# Minibinder design against a bacterial PqqD family protein

The target was a bacterial PqqD family protein.

Target sequence: MVEATDPEKVQLCSRLRHRTVGDEGVLVHLQNGRVLVVNEVANYCVQALDRQPMTVAELADLVAREFAVEAAQARVDVTAFLEQMRAEQAIESVADANDVRS

Starting binder sequence: QEEEEFRRALIKLIRENFGEFLDFIKEALREKGVPITEFEFSEEDEEFLREIAEELDDDQAYQVLKIFMKKVFKVDPEEFEWIVRLAQ

Predicted complex (target, then binder):
């Protein structure tokens, strides 16, 4: 049931900057100075998250349609992307961000 | 060291006079025979590099610059380091 939908939305960290170069992305985390080069699929996800917070399911749907890949494969790819971005502190949960006093 | 000071000066040019930075890079690449027949930065490229130069320390900003040169102009980081060292 929870695995069928993931209500947690993620967003780019506010200090992450990104620039598309060719079909890839260059990501710079202004807080820690880390620089990442990401492939076309990951860069597409970064662009989508730059527009609005999204769930895993929403991102996977966009990826499956944009790159004409099977939905299950898109879910695997997006999950791996998000795990990688969390490890680099490049994304955050919207719920966590809202818990910080405004 | 002189190389570190030069890198900082280059990042300072990005912040303060992008046209002069661009002229320097074009001349350095031309001198080393790197093909740059239509070497231009878009306005978005300039804005990105200026923000990086303003927000990161000079070493971190230089790292971004090297990657950017590789991606946009196909100048390998090692070639770029060589060019920068010789421009001193």

All structures and outcomes here were computed with a model that predicts structure, and real binding may differ.

Trial 1. V72→K, in the binder's fourth helix, came out ahead of the starting design in the prediction. Lysine lay against target V21 just as valine had, and binder Q60 lost its packing with target G33. Lysine can offer a nonpolar stem while keeping its charge in water, which may have suited this position, but no new contact accounted for the gain. This design became the baseline.

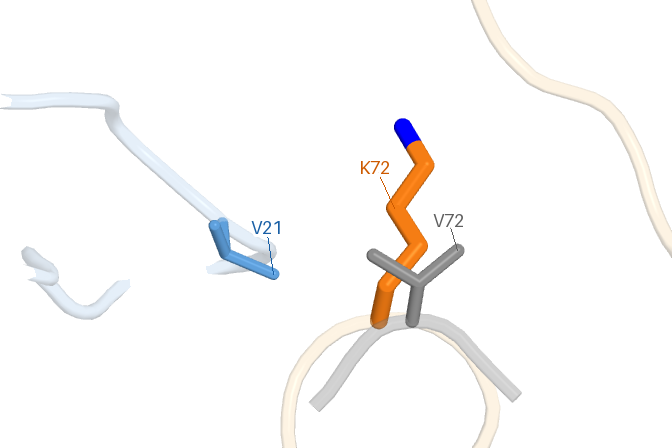
V72→K beside target V21, with the old side chain in gray, the new one in orange and the target in blue. Dashes in these pictures mark polar contacts in a single prediction; the description keeps to bonds found in a majority of the models.

Trial 2. R7→K, in the binder's first helix, finished about level with the baseline. Neither side chain made lasting contact with the target, although binder F48 picked up target V28. Exchanging two positive residues away from the interface apparently mattered little, and R7 was retained.

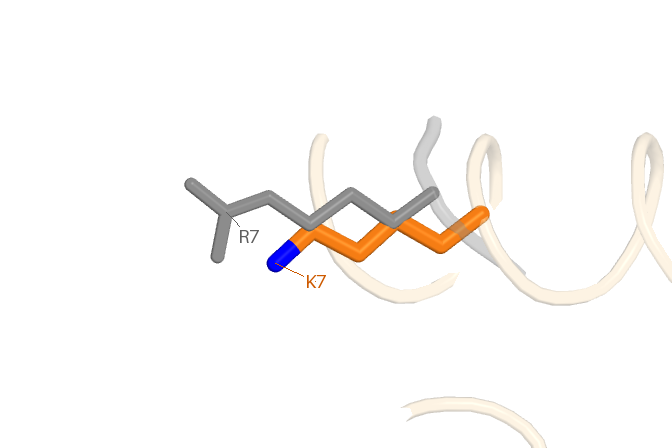
R7→K, with no target residue near enough to be drawn.

Trial 3. With K71→W in the fourth helix, the design came out behind. Binder K71 had rested on target V21 and V37 and formed a salt bridge with target E24. Tryptophan touched V21 and E24, but had no charge to pair with the glutamate. Neighboring contacts were rearranged, and the hydrogen bond from binder Q60 to the backbone of target N32 disappeared. The lost salt bridge was a likely cost, and K71 stayed.

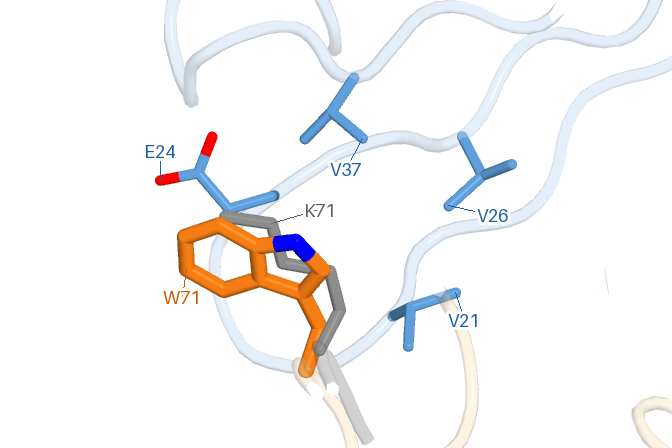
K71→W among target V21, E24, V26 and V37.

Trial 4. The prediction put E55→R, in the binder's third helix, behind the baseline. The glutamate had formed a salt bridge with target R15 and packed against target L30. Arginine still reached L30, but brought a positive charge close to target R15 and R17, while binder K71 lost touch with target V37. Turning attraction into repulsion probably explained the result, and the replacement was dropped.

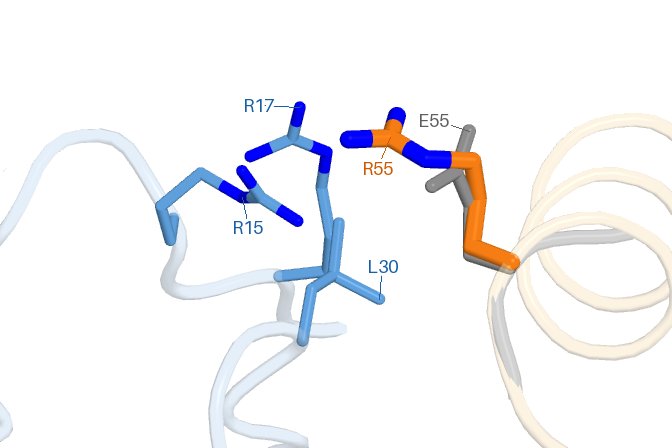
E55→R near target R15, R17 and L30.

Trial 5. E44→Y, also in the third helix, fell behind. Both side chains lay against target R19, and binder F48 gained contact with target V28, so the contacts offered no clear explanation. Even without a salt bridge, a negative charge near the arginine may have been worth more than an aromatic ring. E44 was kept.

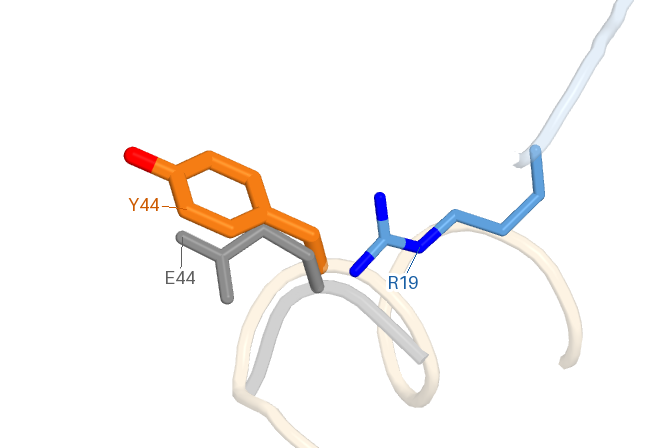
E44→Y next to target R19.

Trial 6. F48→T came out far behind in the prediction. From the third helix, the binder's phenylalanine had covered target R17, H18 and R19, a stretch of strand. With threonine, the model could no longer place the binder reliably. A small, polar side chain presumably could not fill the space left by the ring, and F48 remained.

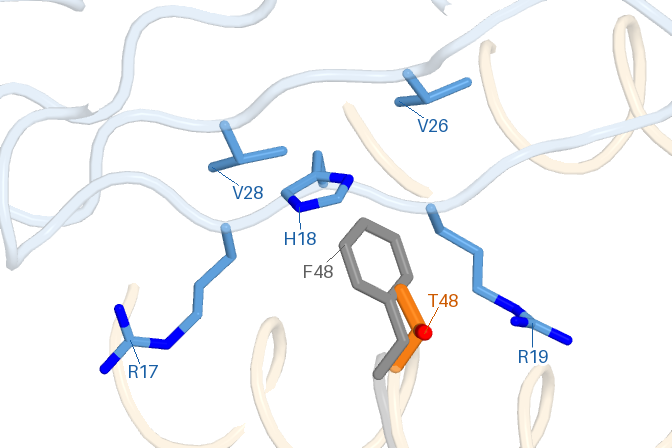
F48→T laid onto the earlier design's pose, with target R17, H18, R19, V26 and V28.

Trial 7. D45→I left the design well behind the baseline. This aspartate in the binder's third helix had made a salt bridge with target R19, and the variant had no dependable predicted position on the target. Isoleucine offers an arginine neither a countercharge nor a side-chain hydrogen bond, which suggested that the ion pair helped anchor the complex. The replacement was discarded.

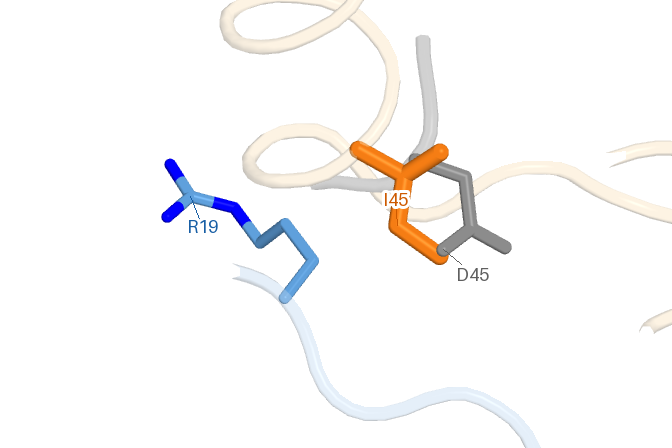
D45→I beside target R19.

Trial 8. K72→R came out behind. Arginine touched target V21, as lysine and valine had, and binder Q60 regained its contact with target G33. The contacts did not explain the preference for lysine, but positive charge alone was evidently not enough to match it. The baseline kept K72.

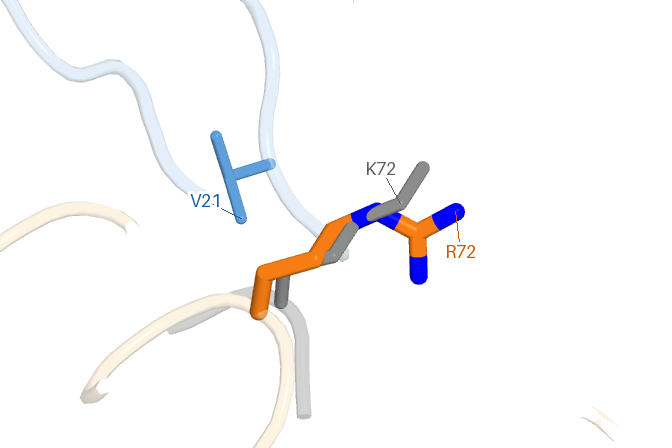
K72→R next to target V21.

Trial 9. For F48→M, the prediction landed far behind the baseline. The binder's ring had lain across target R17, H18 and R19, and with methionine no trustworthy arrangement of the complex emerged. Methionine is fairly large and hydrophobic, but flexible. Together with the threonine result, this suggested that the site needed the broad, rigid face of a ring. F48 was again retained.

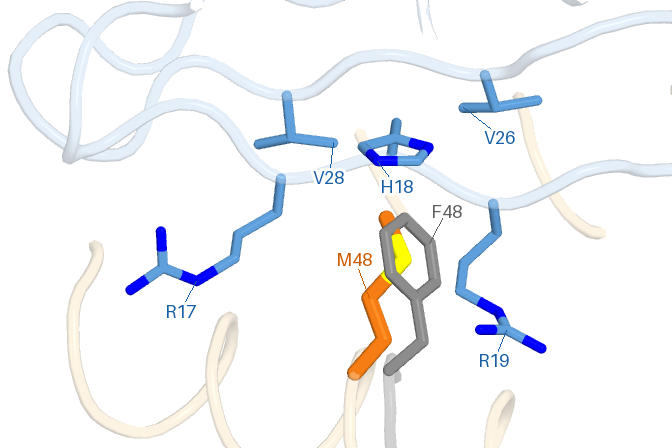
F48→M with target R17, H18, R19, V26 and V28.

Trial 10. D45→Y trailed the baseline by a wide margin. It removed the charge that had paired with target R19, and the binder's placement became uncertain. Tyrosine can form hydrogen bonds and stack on arginine, yet like isoleucine it is neutral and larger than aspartate. Both results pointed to a need for a compact acidic residue, though they did not separate charge from size. D45 stayed.

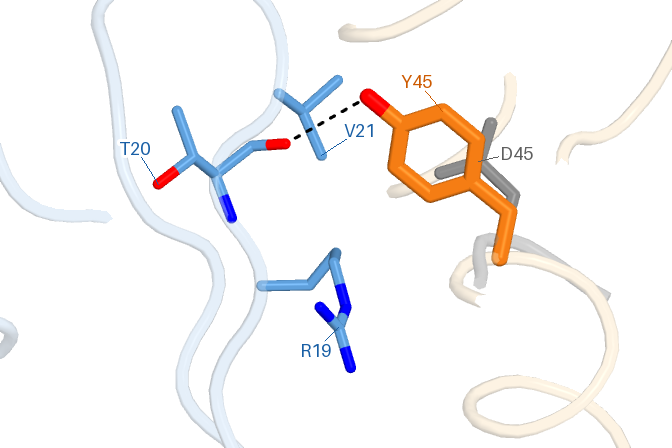
D45→Y near target R19, T20 and V21.

Trial 11. Q60→V, in the fourth helix, came out ahead. The binder's glutamine had hydrogen-bonded to the backbone of target N32, whereas valine only grazed target G33 and V35. Contacts shifted along the helix: binder Q63 met target V35, I67 moved from target V35 to V37, and F68 reached target R19. Binder V64 and K71 lost their contacts with target V28 and V37, respectively. The hydrogen bond was thus dispensable, and the gain may have come from the helix settling differently. The replacement joined K72 in the baseline.

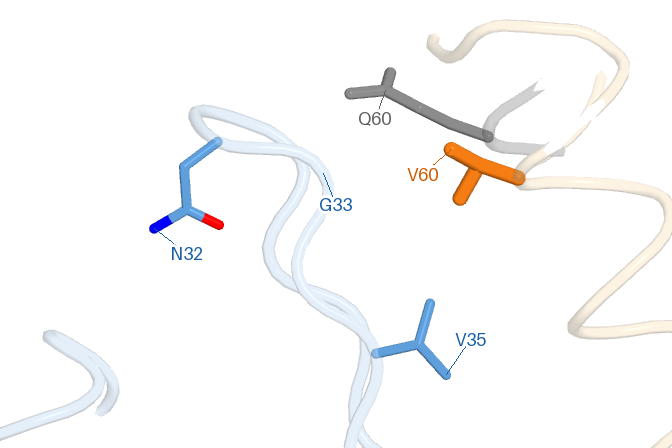
Q60→V near target N32, G33 and V35.

Trial 12. I14→L, in the binder's first helix, moved the design ahead in the prediction. Neither residue had a steady contact with the target, so the interface did not explain the gain. Leucine generally suits helices better than isoleucine and may have helped the binder's own fold. L14 was carried forward.

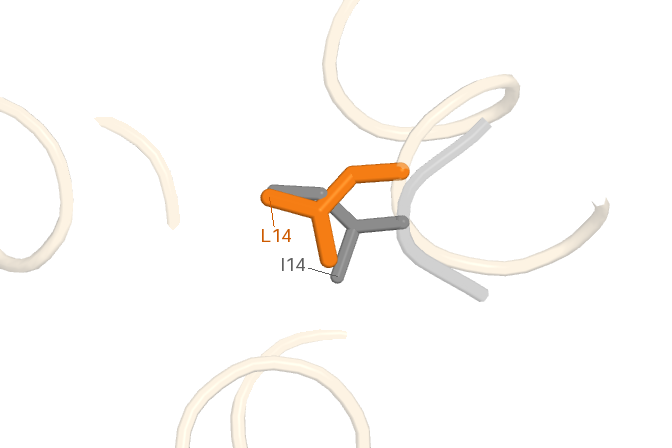
I14→L, with no target residue close enough to appear.

Trial 13. The design carrying E51→D in the third helix came out behind. Binder E51 had formed a salt bridge with target R17 and packed against both R17 and target L30. Aspartate preserved the bridge but lost the packing, although binder I52 now touched R17. The extra carbon of glutamate seemed useful for covering the target while delivering the charge, and E51 was kept.

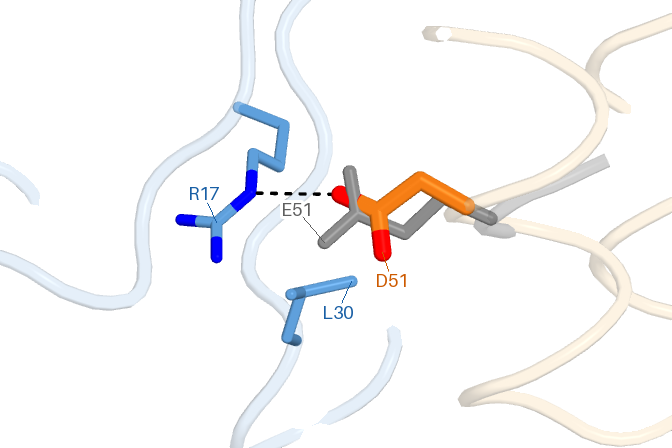
E51→D beside target R17 and L30.

Trial 14. V64→A, in the fourth helix, dropped far behind the baseline. The binder's valine had sat against target V35, while alanine only brushed target V28 and V35. Nearby contacts were reshuffled, with binder Q63 losing target V35 and binder I67 moving from target V37 to V35. Removing the valine's methyl groups probably left a gap over these hydrophobic strand residues. V64 remained.

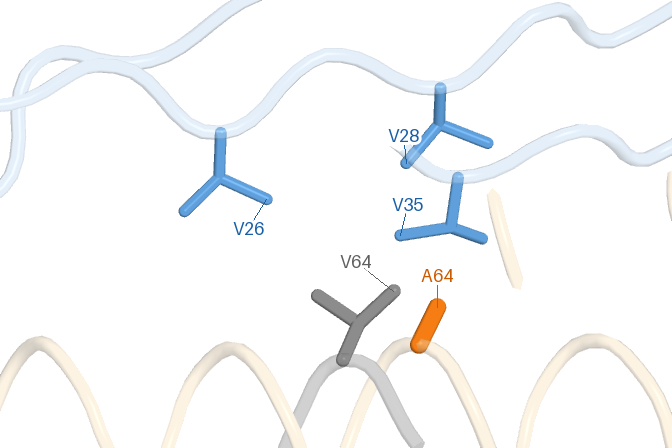
V64→A facing target V26, V28 and V35.

Trial 15. The prediction placed L56→G, in the loop between the binder's third and fourth helices, roughly even with the baseline. Leucine had contacted target L30 and G33, and glycine made only slight contact with L30. Meanwhile, binder I52 reached target R17, V60 reached target G33 and I67 reached target V26, which may have made up for the loss. The baseline kept L56.

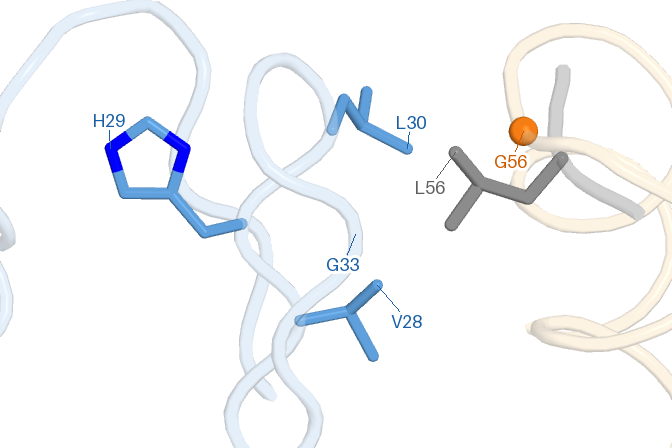
L56→G near target V28, H29, L30 and G33.

Trial 16. F68→M, in the fourth helix, came out behind in the prediction. The binder's phenylalanine had spanned target R19 and V21. Methionine held only V21, which binder K72 now touched as well. The ring's reach to R19 was probably the missing benefit, and the replacement was dropped.

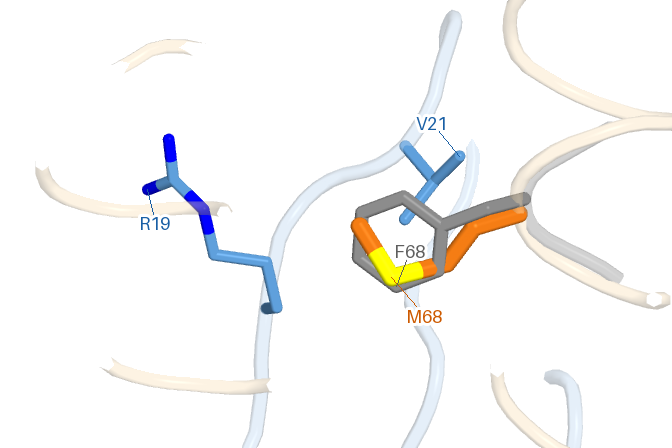
F68→M beside target R19 and V21.

The best design came from trial 12 and carried I14→L, Q60→V and V72→K. It came out far ahead of the starting design, with a confidently predicted interface.

Final binder sequence: QEEEEFRRALIKLLRENFGEFLDFIKEALREKGVPITEFEFSEEDEEFLREIAEELDDDVAYQVLKIFMKKKFKVDPEEFEWIVRLAQ

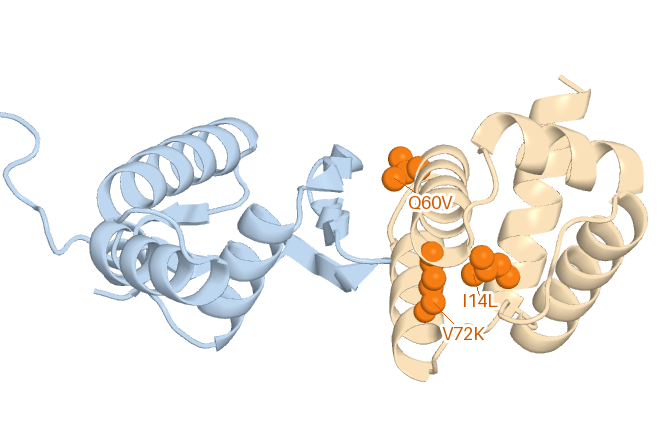
The final complex, with the target in pale blue, the binder in pale orange and the side chains that differ from the start as orange spheres.

The predictions favored a binder whose third helix met the target's arginines with acidic side chains: D45 at target R19, E51 at target R17 and E55 at target R15. Glutamate was also preferred to tyrosine at binder position 44, beside target R19, which took a hydrogen bond from binder S42. Within this polar patch, the predictions called for an aromatic ring at binder position 48, lying across target R17 to R19.

On the fourth helix, they favored hydrophobic cover for the target's valines, with binder V64 on V35 and binder F68 across V21 and R19, along with a positive K71 to pair with target E24. Binder I52 on target V28, Q63 on target V35 and I67 on target V37 also contributed contacts but were never varied. Binder L14, V60 and K72 were preferred for less clear reasons, while positions 7 and 56 tolerated the replacements tried.

The changes most strongly disfavored were losing the ring at binder position 48, putting a bulky neutral residue at 45 and shrinking the valine at 64. The predictions also argued against positive charge facing target R15 and R17, a shorter acid at binder position 51, and giving up the ring at 68 or the charge at 71.